# Side-chain swaps in a nanobody against DsrH

The target was the sulfur relay protein DsrH from Shewanella.

Target sequence: MILHLIQQSPNQDRALACCLPFVQNHDTIMLLGDSINALLLAEWQNRLQPLNVRMLTVDVQARGLTQRLSHCTQISYQEFVSLSLNHSKVISW

Starting nanobody sequence, numbered sequentially like the target: QLQLVESGGGLVQAGGSMRLSCAASRNYDAHEQGWHRQAPGKQRELVAKIVNGTPYYADSVKGRFTISRDNTKNTVYLQMNSLKVEDTAVYYCAADRTADRLWYWGQGTQVTVSS

Folding the sequences together gives this model.
Amino acid sequence: MILHLIQQSPNQDRALACCLPFVQNHDTIMLLGDSINALLLAEWQNRLQPLNVRMLTVDVQARGLTQRLSHCTQISYQEFVSLSLNHSKVISW
Amino acid sequence: QLQLVESGGGLVQAGGSMRLSCAASRNYDAHEQGWHRQAPGKQRELVAKIVNGTPYYADSVKGRFTISRDNTKNTVYLQMNSLKVEDTAVYYCAADRTADRLWYWGQGTQVTVSS
Repeated sequence: MILHLIQQSPNQDRALACCLPFVQNHDTIMLLGDSINALLLAEWQNRLQPLNVRMLTVDVQARGLTQRLSHCTQISYQEFVSLSLNHSKVISW
Repeated sequence: QLQLVESGGGLVQAGGSMRLSCAASRNYDAHEQGWHRQAPGKQRELVAKIVNGTPYYADSVKGRFTISRDNTKNTVYLQMNSLKVEDTAVYYCAADRTADRLWYWGQGTQVTVSS
């Protein structure tokens, strides 16, 4: 089980696009910072829909996206730490 | 070890109804739980999910399917009404577990809608 960290939106770099082919069913994608803006784009909403995606509540709130991303699972920083400890590998893209 | 087991699938005529159940092997808390499906030759897609108690639906099933949870039985249901041939797929139950934040999948149940 791999935890994939993405920190930039697809408009900023290719990290998320390069990551997706390597994501397995039991893996988790953690969207950090500006990368959560990917979910405002229809293409990326469709590509991420079947995957296990997590984001920080603080990142969502800081960008005013609480309602627009209410369908996404948002976690605390403490839960993010627990998530990283429970995966066998963490890859930052 | 959390195990999720789907039941309730089978053959149904178009226009019919069916209820899927996803039973857990033990009590668990989850931020997200729901149903996905995969038709032959297609990618797996979200059908419905509950995120912190609020249901969300794919556009293709909105108004026809209802997701719910029975906390006393640790069971998530998918009520499927007005079934169409395009609803034919293997339906998978999924949940994240709060204790370890891991994603758990059931083995799937076949739903076949005949014309």

All structures and binding effects described here were computed, not measured.

## CDR1 and the target surface around T73

Trial 1 made the swap H31->K in the binder's CDR1. The starting design had no reliably modelled pose, so the histidine's contacts were unknown. Predicted affinity rose sharply. K31 lay against target T73, hydrogen-bonded to the backbone of Q74 and formed a salt bridge with E79, suggesting that a long, positive side chain suited this acidic spot. The variant became the parent, the best design so far and the basis for further swaps.

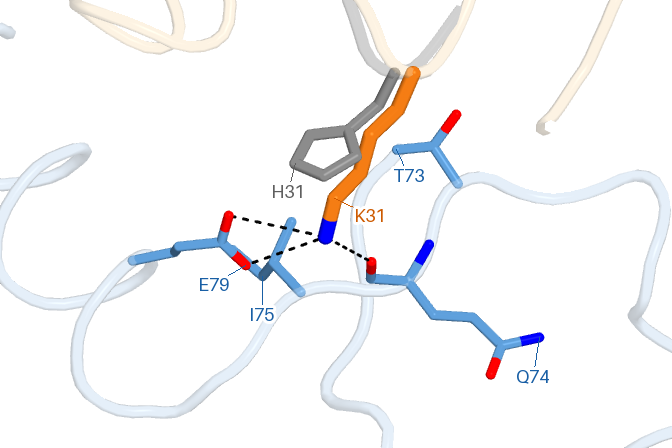
H31->K, with the old side chain in gray, the new one in orange and target T73, Q74, I75 and E79 in blue. Only one of the repeated predictions is pictured each time, with dashes for its possible hydrogen bonds; only those that persist from model to model count as bonds in the text.

Trial 2, E32->H, replaced a binder glutamate that made a salt bridge with target R54 and a hydrogen bond to T73. The variant was predicted to bind far more weakly than the parent. It had no dependable pose, plausibly because histidine could not supply a negative partner for the arginine.

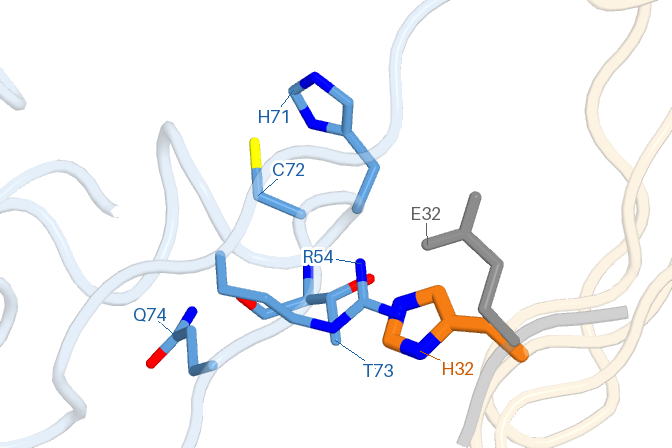
E32->H beside target R54, H71, C72, T73 and Q74.

## Contacts across the three CDRs

In trial 3, L102->N changed a CDR3 leucine that rested against target M1 and N86. The swap was predicted to be very harmful. The binder could no longer be placed with confidence, perhaps because a polar amide was a poor substitute for leucine's nonpolar surface.

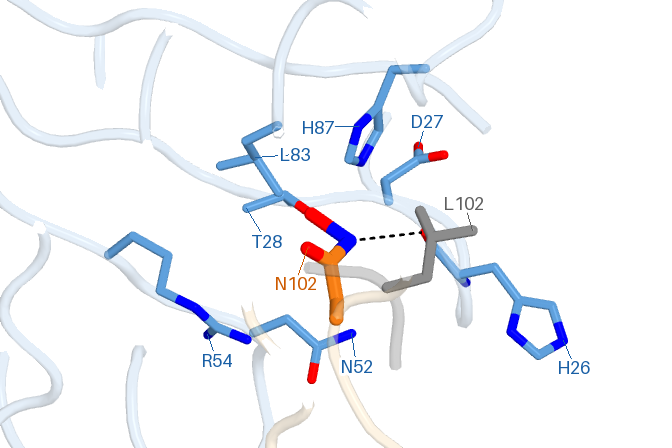
L102->N with target residues including H26, N52, L83 and H87.

Trial 4 tested Y56->S in CDR2, where the tyrosine hydrogen-bonded to both the backbone and side chain of target S70 and leaned on H71. Predicted affinity fell steeply, and no reliable pose emerged. Serine kept a hydroxyl group but probably lacked the reach and ring surface for those contacts.

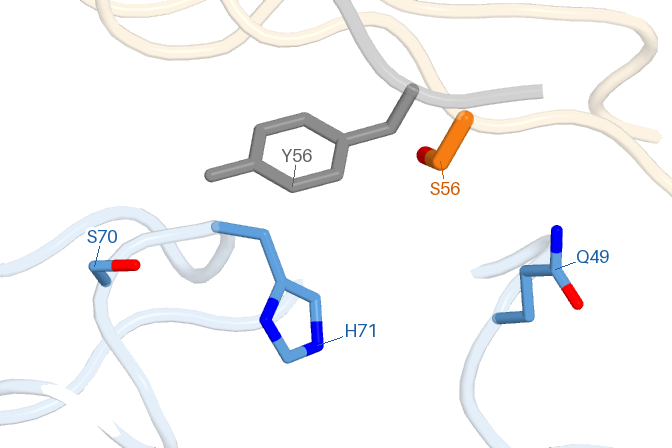
Y56->S near target Q49, S70 and H71.

Trial 5 made R101->K in CDR3. The arginine paired with target E79 and touched L83, while lying near the like charge of R54. This swap was predicted to weaken binding greatly and left the pose uncertain. Lysine may have kept the repulsion while fitting the local surface less well.

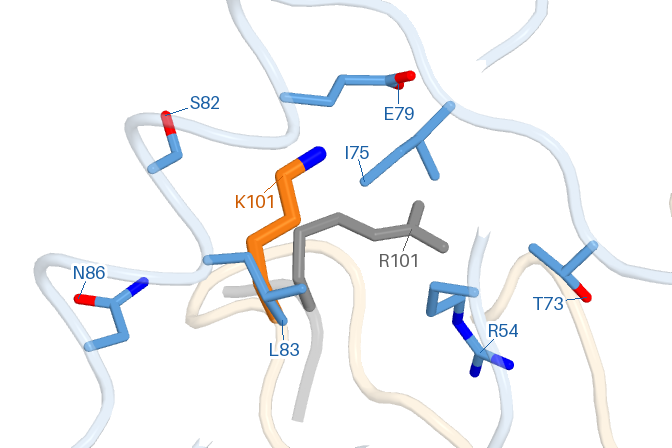
R101->K among target residues including R54, E79 and L83.

Trial 6, L102->F, returned to the binder leucine beside target M1 and N86. Much weaker binding was predicted, with no trustworthy pose. Since phenylalanine is also hydrophobic, this position seemed to depend on leucine's size and shape as well as its nonpolar character.

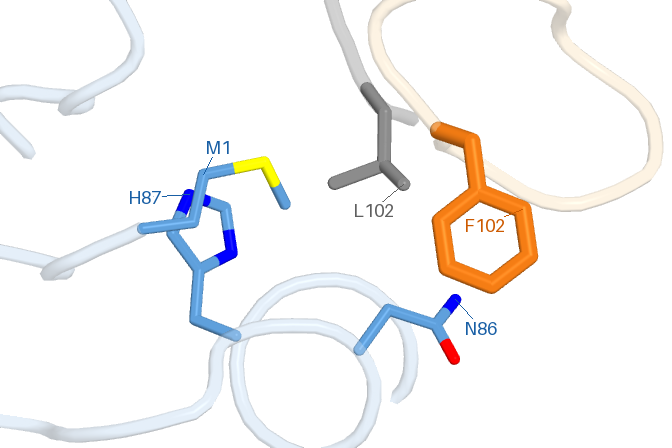
L102->F beside target M1, N86 and H87.

In trial 7, E32->S removed the binder carboxylate that engaged target R54 and T73. Predicted affinity dropped far below the parent's, and the complex could not be modelled confidently. Serine, like histidine, lacks a negative charge, which pointed to the salt bridge as the likely requirement.

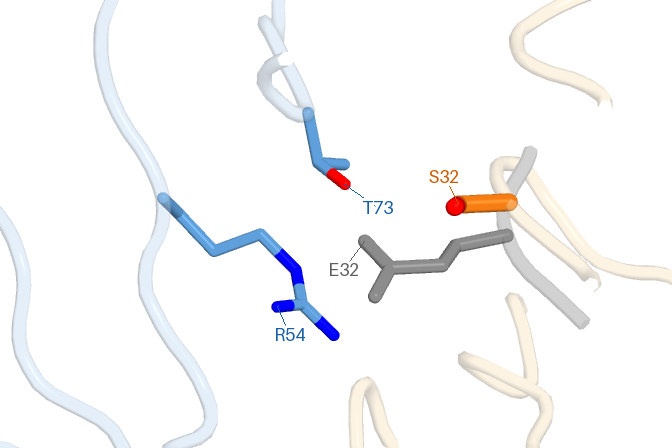
E32->S with target R54 and T73.

Trial 8 introduced D96->W in CDR3, where the aspartate sat against target R54 and formed a salt bridge with it. The change was predicted to be strongly harmful. No convincing pose remained; the lost charge, the added bulk or both could have been responsible.

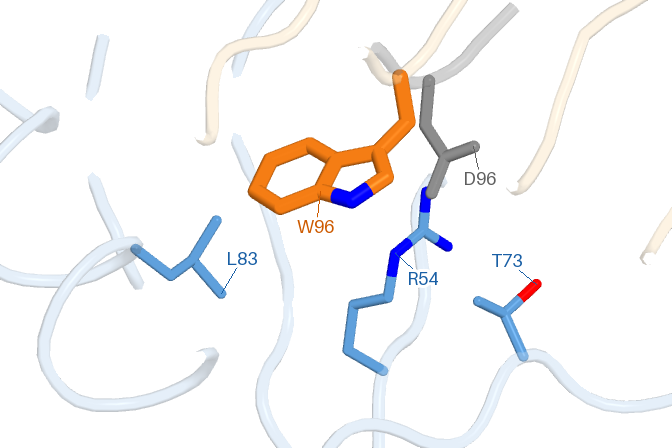
D96->W near target R54, T73 and L83.

Trial 9, Q33->S, altered a CDR1 residue with no lasting contact to the target. The variant was predicted to bind more tightly and became the parent. Serine made no consistent contact either, so the contacts did not explain the gain.

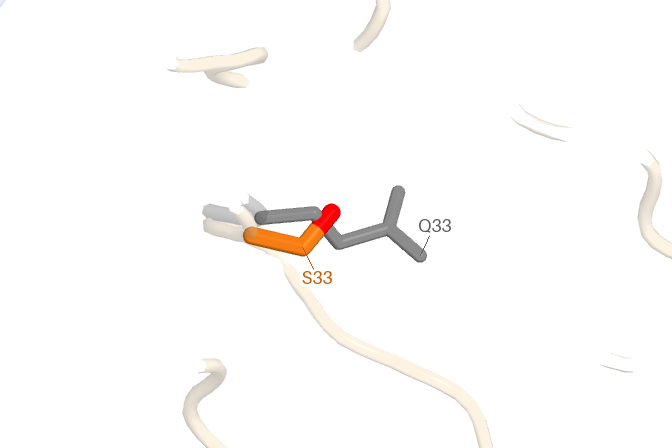
Q33->S, with no target residue close enough to be drawn.

## CDR3 and the target surface from R54 to H87

Trial 10 made R101->L. In the current parent, the binder's arginine touched target L83 and lay close to the positive R54. Predicted affinity rose substantially, and this variant became the parent. L101 nestled against target E79 and L83, both in a helix. Leucine probably relieved the repulsion, which lysine could not have done, while offering a good packing surface.

Elsewhere, binder K31 gained contact with target I75, and the backbone of binder W103 gained a hydrogen bond to target H26. K31 lost its bond to the target's Q74 backbone, and binder D96 lost its packing against R54 but kept the salt bridge.

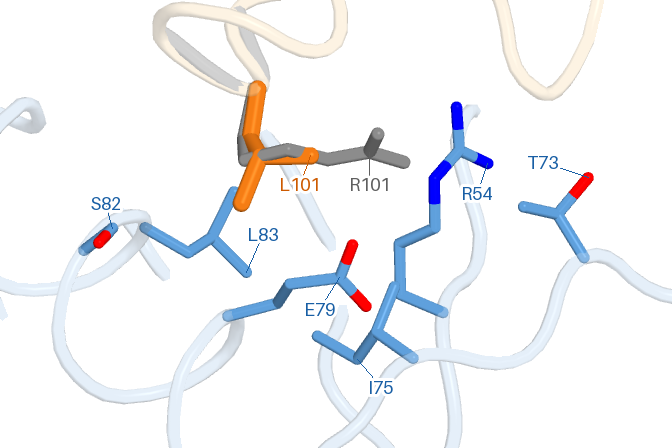
R101->L among target residues including R54, E79 and L83.

Trial 11, D96->S, replaced the binder aspartate paired with target R54. It was predicted to weaken binding severely. S96 still hydrogen-bonded to R54, and binder R44 and W103 gained hydrogen bonds to the target's P50 backbone and N52, respectively, while binder K31 lost contact with I75. Taken with the tryptophan result, this suggested that position 96 needed its charge and that a neutral hydrogen bond was not enough.

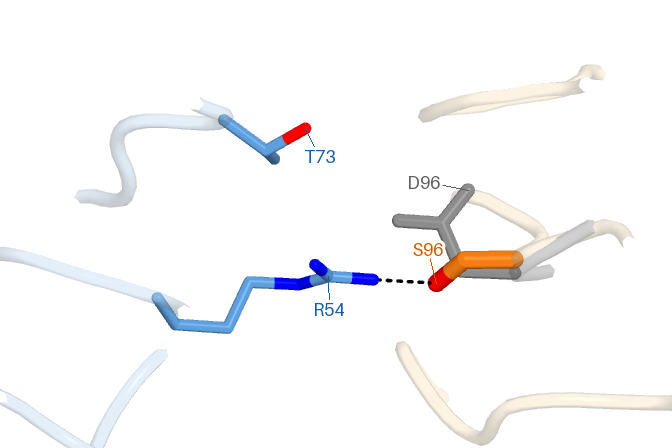
D96->S beside target R54 and T73.

In trial 12, D100->T changed a CDR3 residue whose backbone hydrogen-bonded to target N86. Predicted affinity fell. T100 only grazed target S82, L83 and N86, although the backbone of binder L46 gained a hydrogen bond to target Q49. The branched threonine may have shifted the loop, which is one way a side chain can affect a backbone bond.

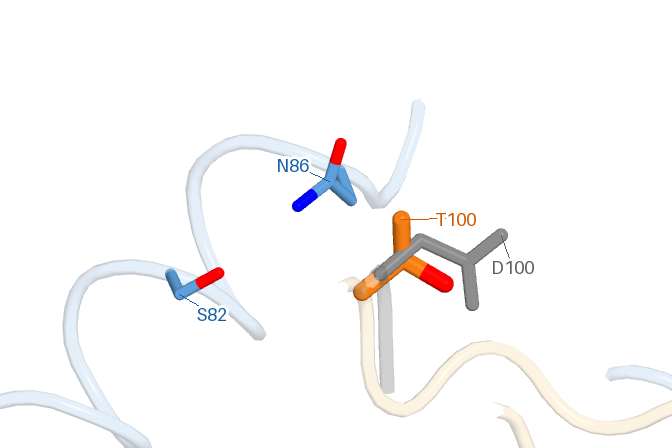
D100->T near target S82 and N86.

Trial 13 tested L102->H, with the binder leucine now touching target M1, N86 and H87. The variant was predicted to bind much more weakly. Histidine kept the M1 and N86 contacts and added a hydrogen bond to the N86 backbone, but the H87 contact disappeared, as did the bond from binder W103 to target H26. All three replacements were consistent with a site that preferred leucine's aliphatic shape.

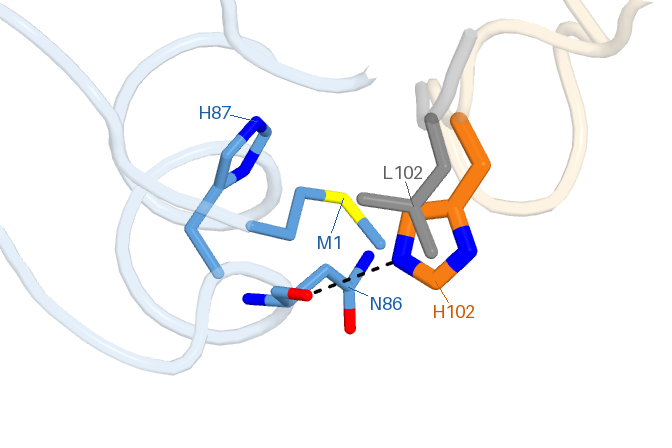
L102->H with target M1, N86 and H87.

## CDR1 and the end of CDR3

Trial 14, K31->P, replaced the binder lysine that lay along target T73 and I75 and paired with E79. A large fall in predicted affinity followed. Proline merely brushed T73; binder H36 also lost contact with target P50, and binder W103 lost its bond to H26. The missing salt bridge and packing probably mattered, and proline's rigid backbone may have added to the cost.

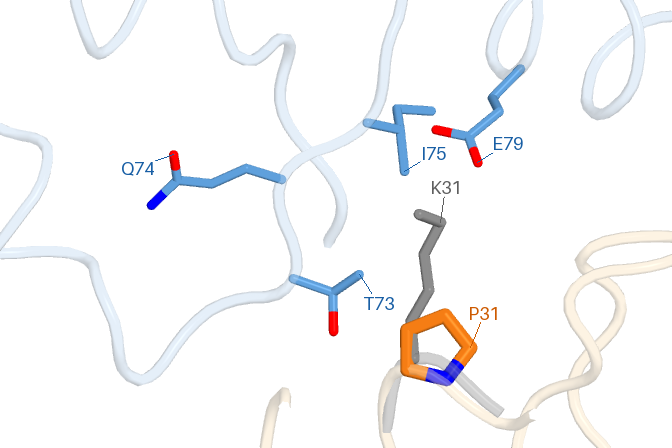
K31->P beside target T73, Q74, I75 and E79.

Trial 15 made W103->Q in CDR3. The tryptophan rested on target N52, and its backbone hydrogen-bonded to H26. The swap was predicted to be very harmful. Glutamine still touched N52, but the H26 bond was gone. Binder Y56 also lost its bond to the target's S70 backbone, and binder W105 its packing against target N25. The large ring may have helped to seat the binder.

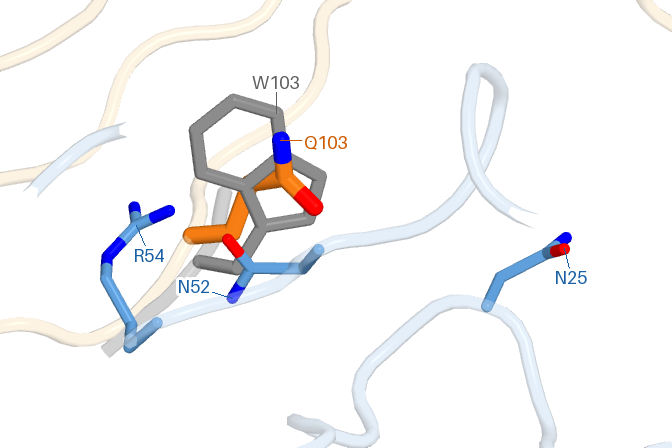
W103->Q near target N25, N52 and R54.

In trial 16, W103->N put a shorter amide in place of the same tryptophan at target N52 and H26. Predicted binding was far weaker than the parent's. Asparagine retained the N52 contact without the H26 bond, while binder R44 and D96 gained packing against target N25 and R54, respectively. Neither amide seemed able to hold the backbone as tryptophan did.

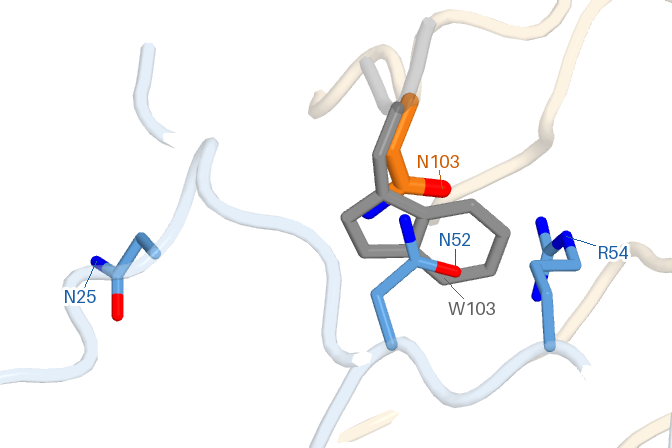
W103->N with target N25, N52 and R54.

Trial 17, D29->N, neutralized a CDR1 aspartate that had no persistent target contact. The swap was predicted to be harmless, leaving affinity about unchanged, and the parent was kept. Asparagine also found no steady partner, so the charge here probably mattered little.

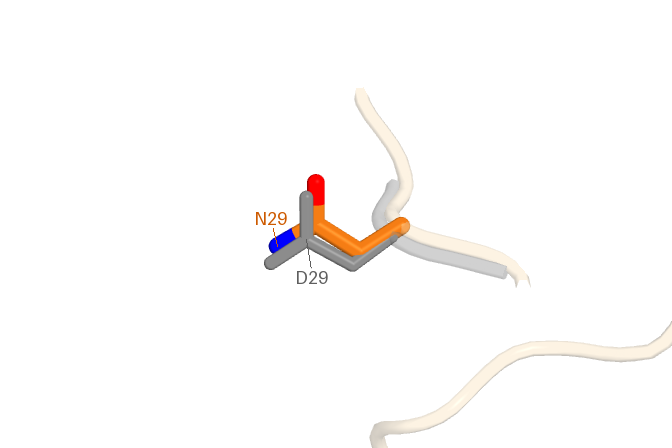
D29->N, with no target residue near enough to show.

Trial 18 made K31->S at the binder lysine that contacted target T73, I75 and E79. The variant was predicted to bind more weakly. Serine made only glancing contact with T73. Like histidine and proline, it presumably lacked the combination of length and positive charge needed to pair with E79.

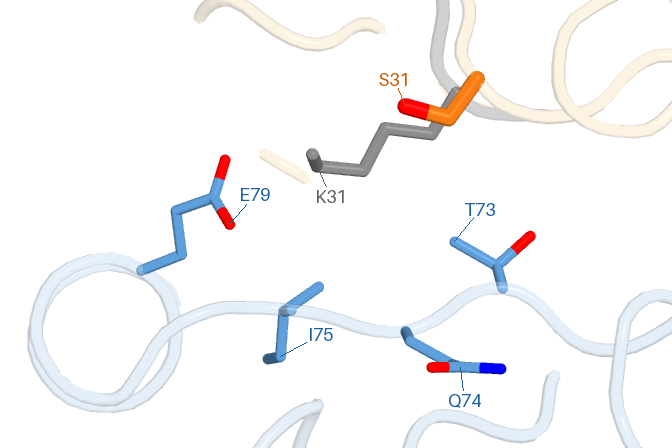
K31->S beside target T73, Q74, I75 and E79.

## The whole interface

The best design was the parent from trial 10, carrying H31->K + Q33->S + R101->L. It had a confidently modelled interface and was predicted to bind far more tightly than the starting design.

Final sequence: QLQLVESGGGLVQAGGSMRLSCAASRNYDAKESGWHRQAPGKQRELVAKIVNGTPYYADSVKGRFTISRDNTKNTVYLQMNSLKVEDTAVYYCAADRTADLLWYWGQGTQVTVSS

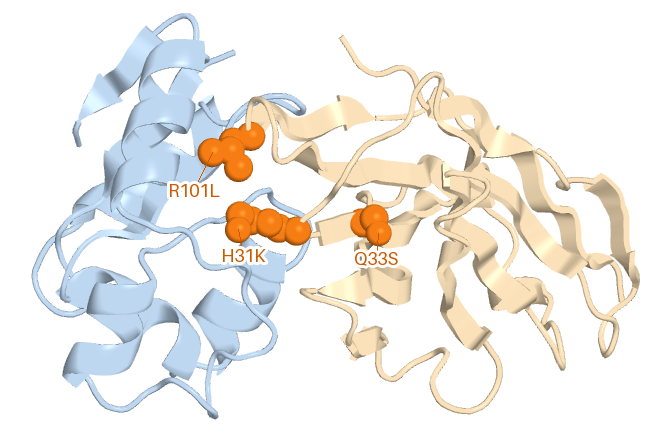
The final complex, with the target in pale blue, the binder in pale orange and side chains that differ from the start as orange spheres.

The predictions favored a binder that matched DsrH's charges: a long, positive lysine at position 31 for target E79, and acidic residues at 32 and 96 for target R54. At binder position 101, near that same arginine, they preferred leucine to either positive residue tested. They also favored serine over glutamine at 33, for reasons the contacts did not reveal.

For packing and hydrogen bonds, the predictions favored binder L102 against target M1, N86 and H87, binder Y56 at target S70 and H71, and binder W103 at target N52 and H26. Binder D100, with its backbone bond to target N86, was preferred to threonine. The swaps to avoid, on these predictions, were those that removed a salt-bridge partner at 31, 32 or 96, shrank the aromatics at 56 or 103, or put a polar or aromatic side chain at 102.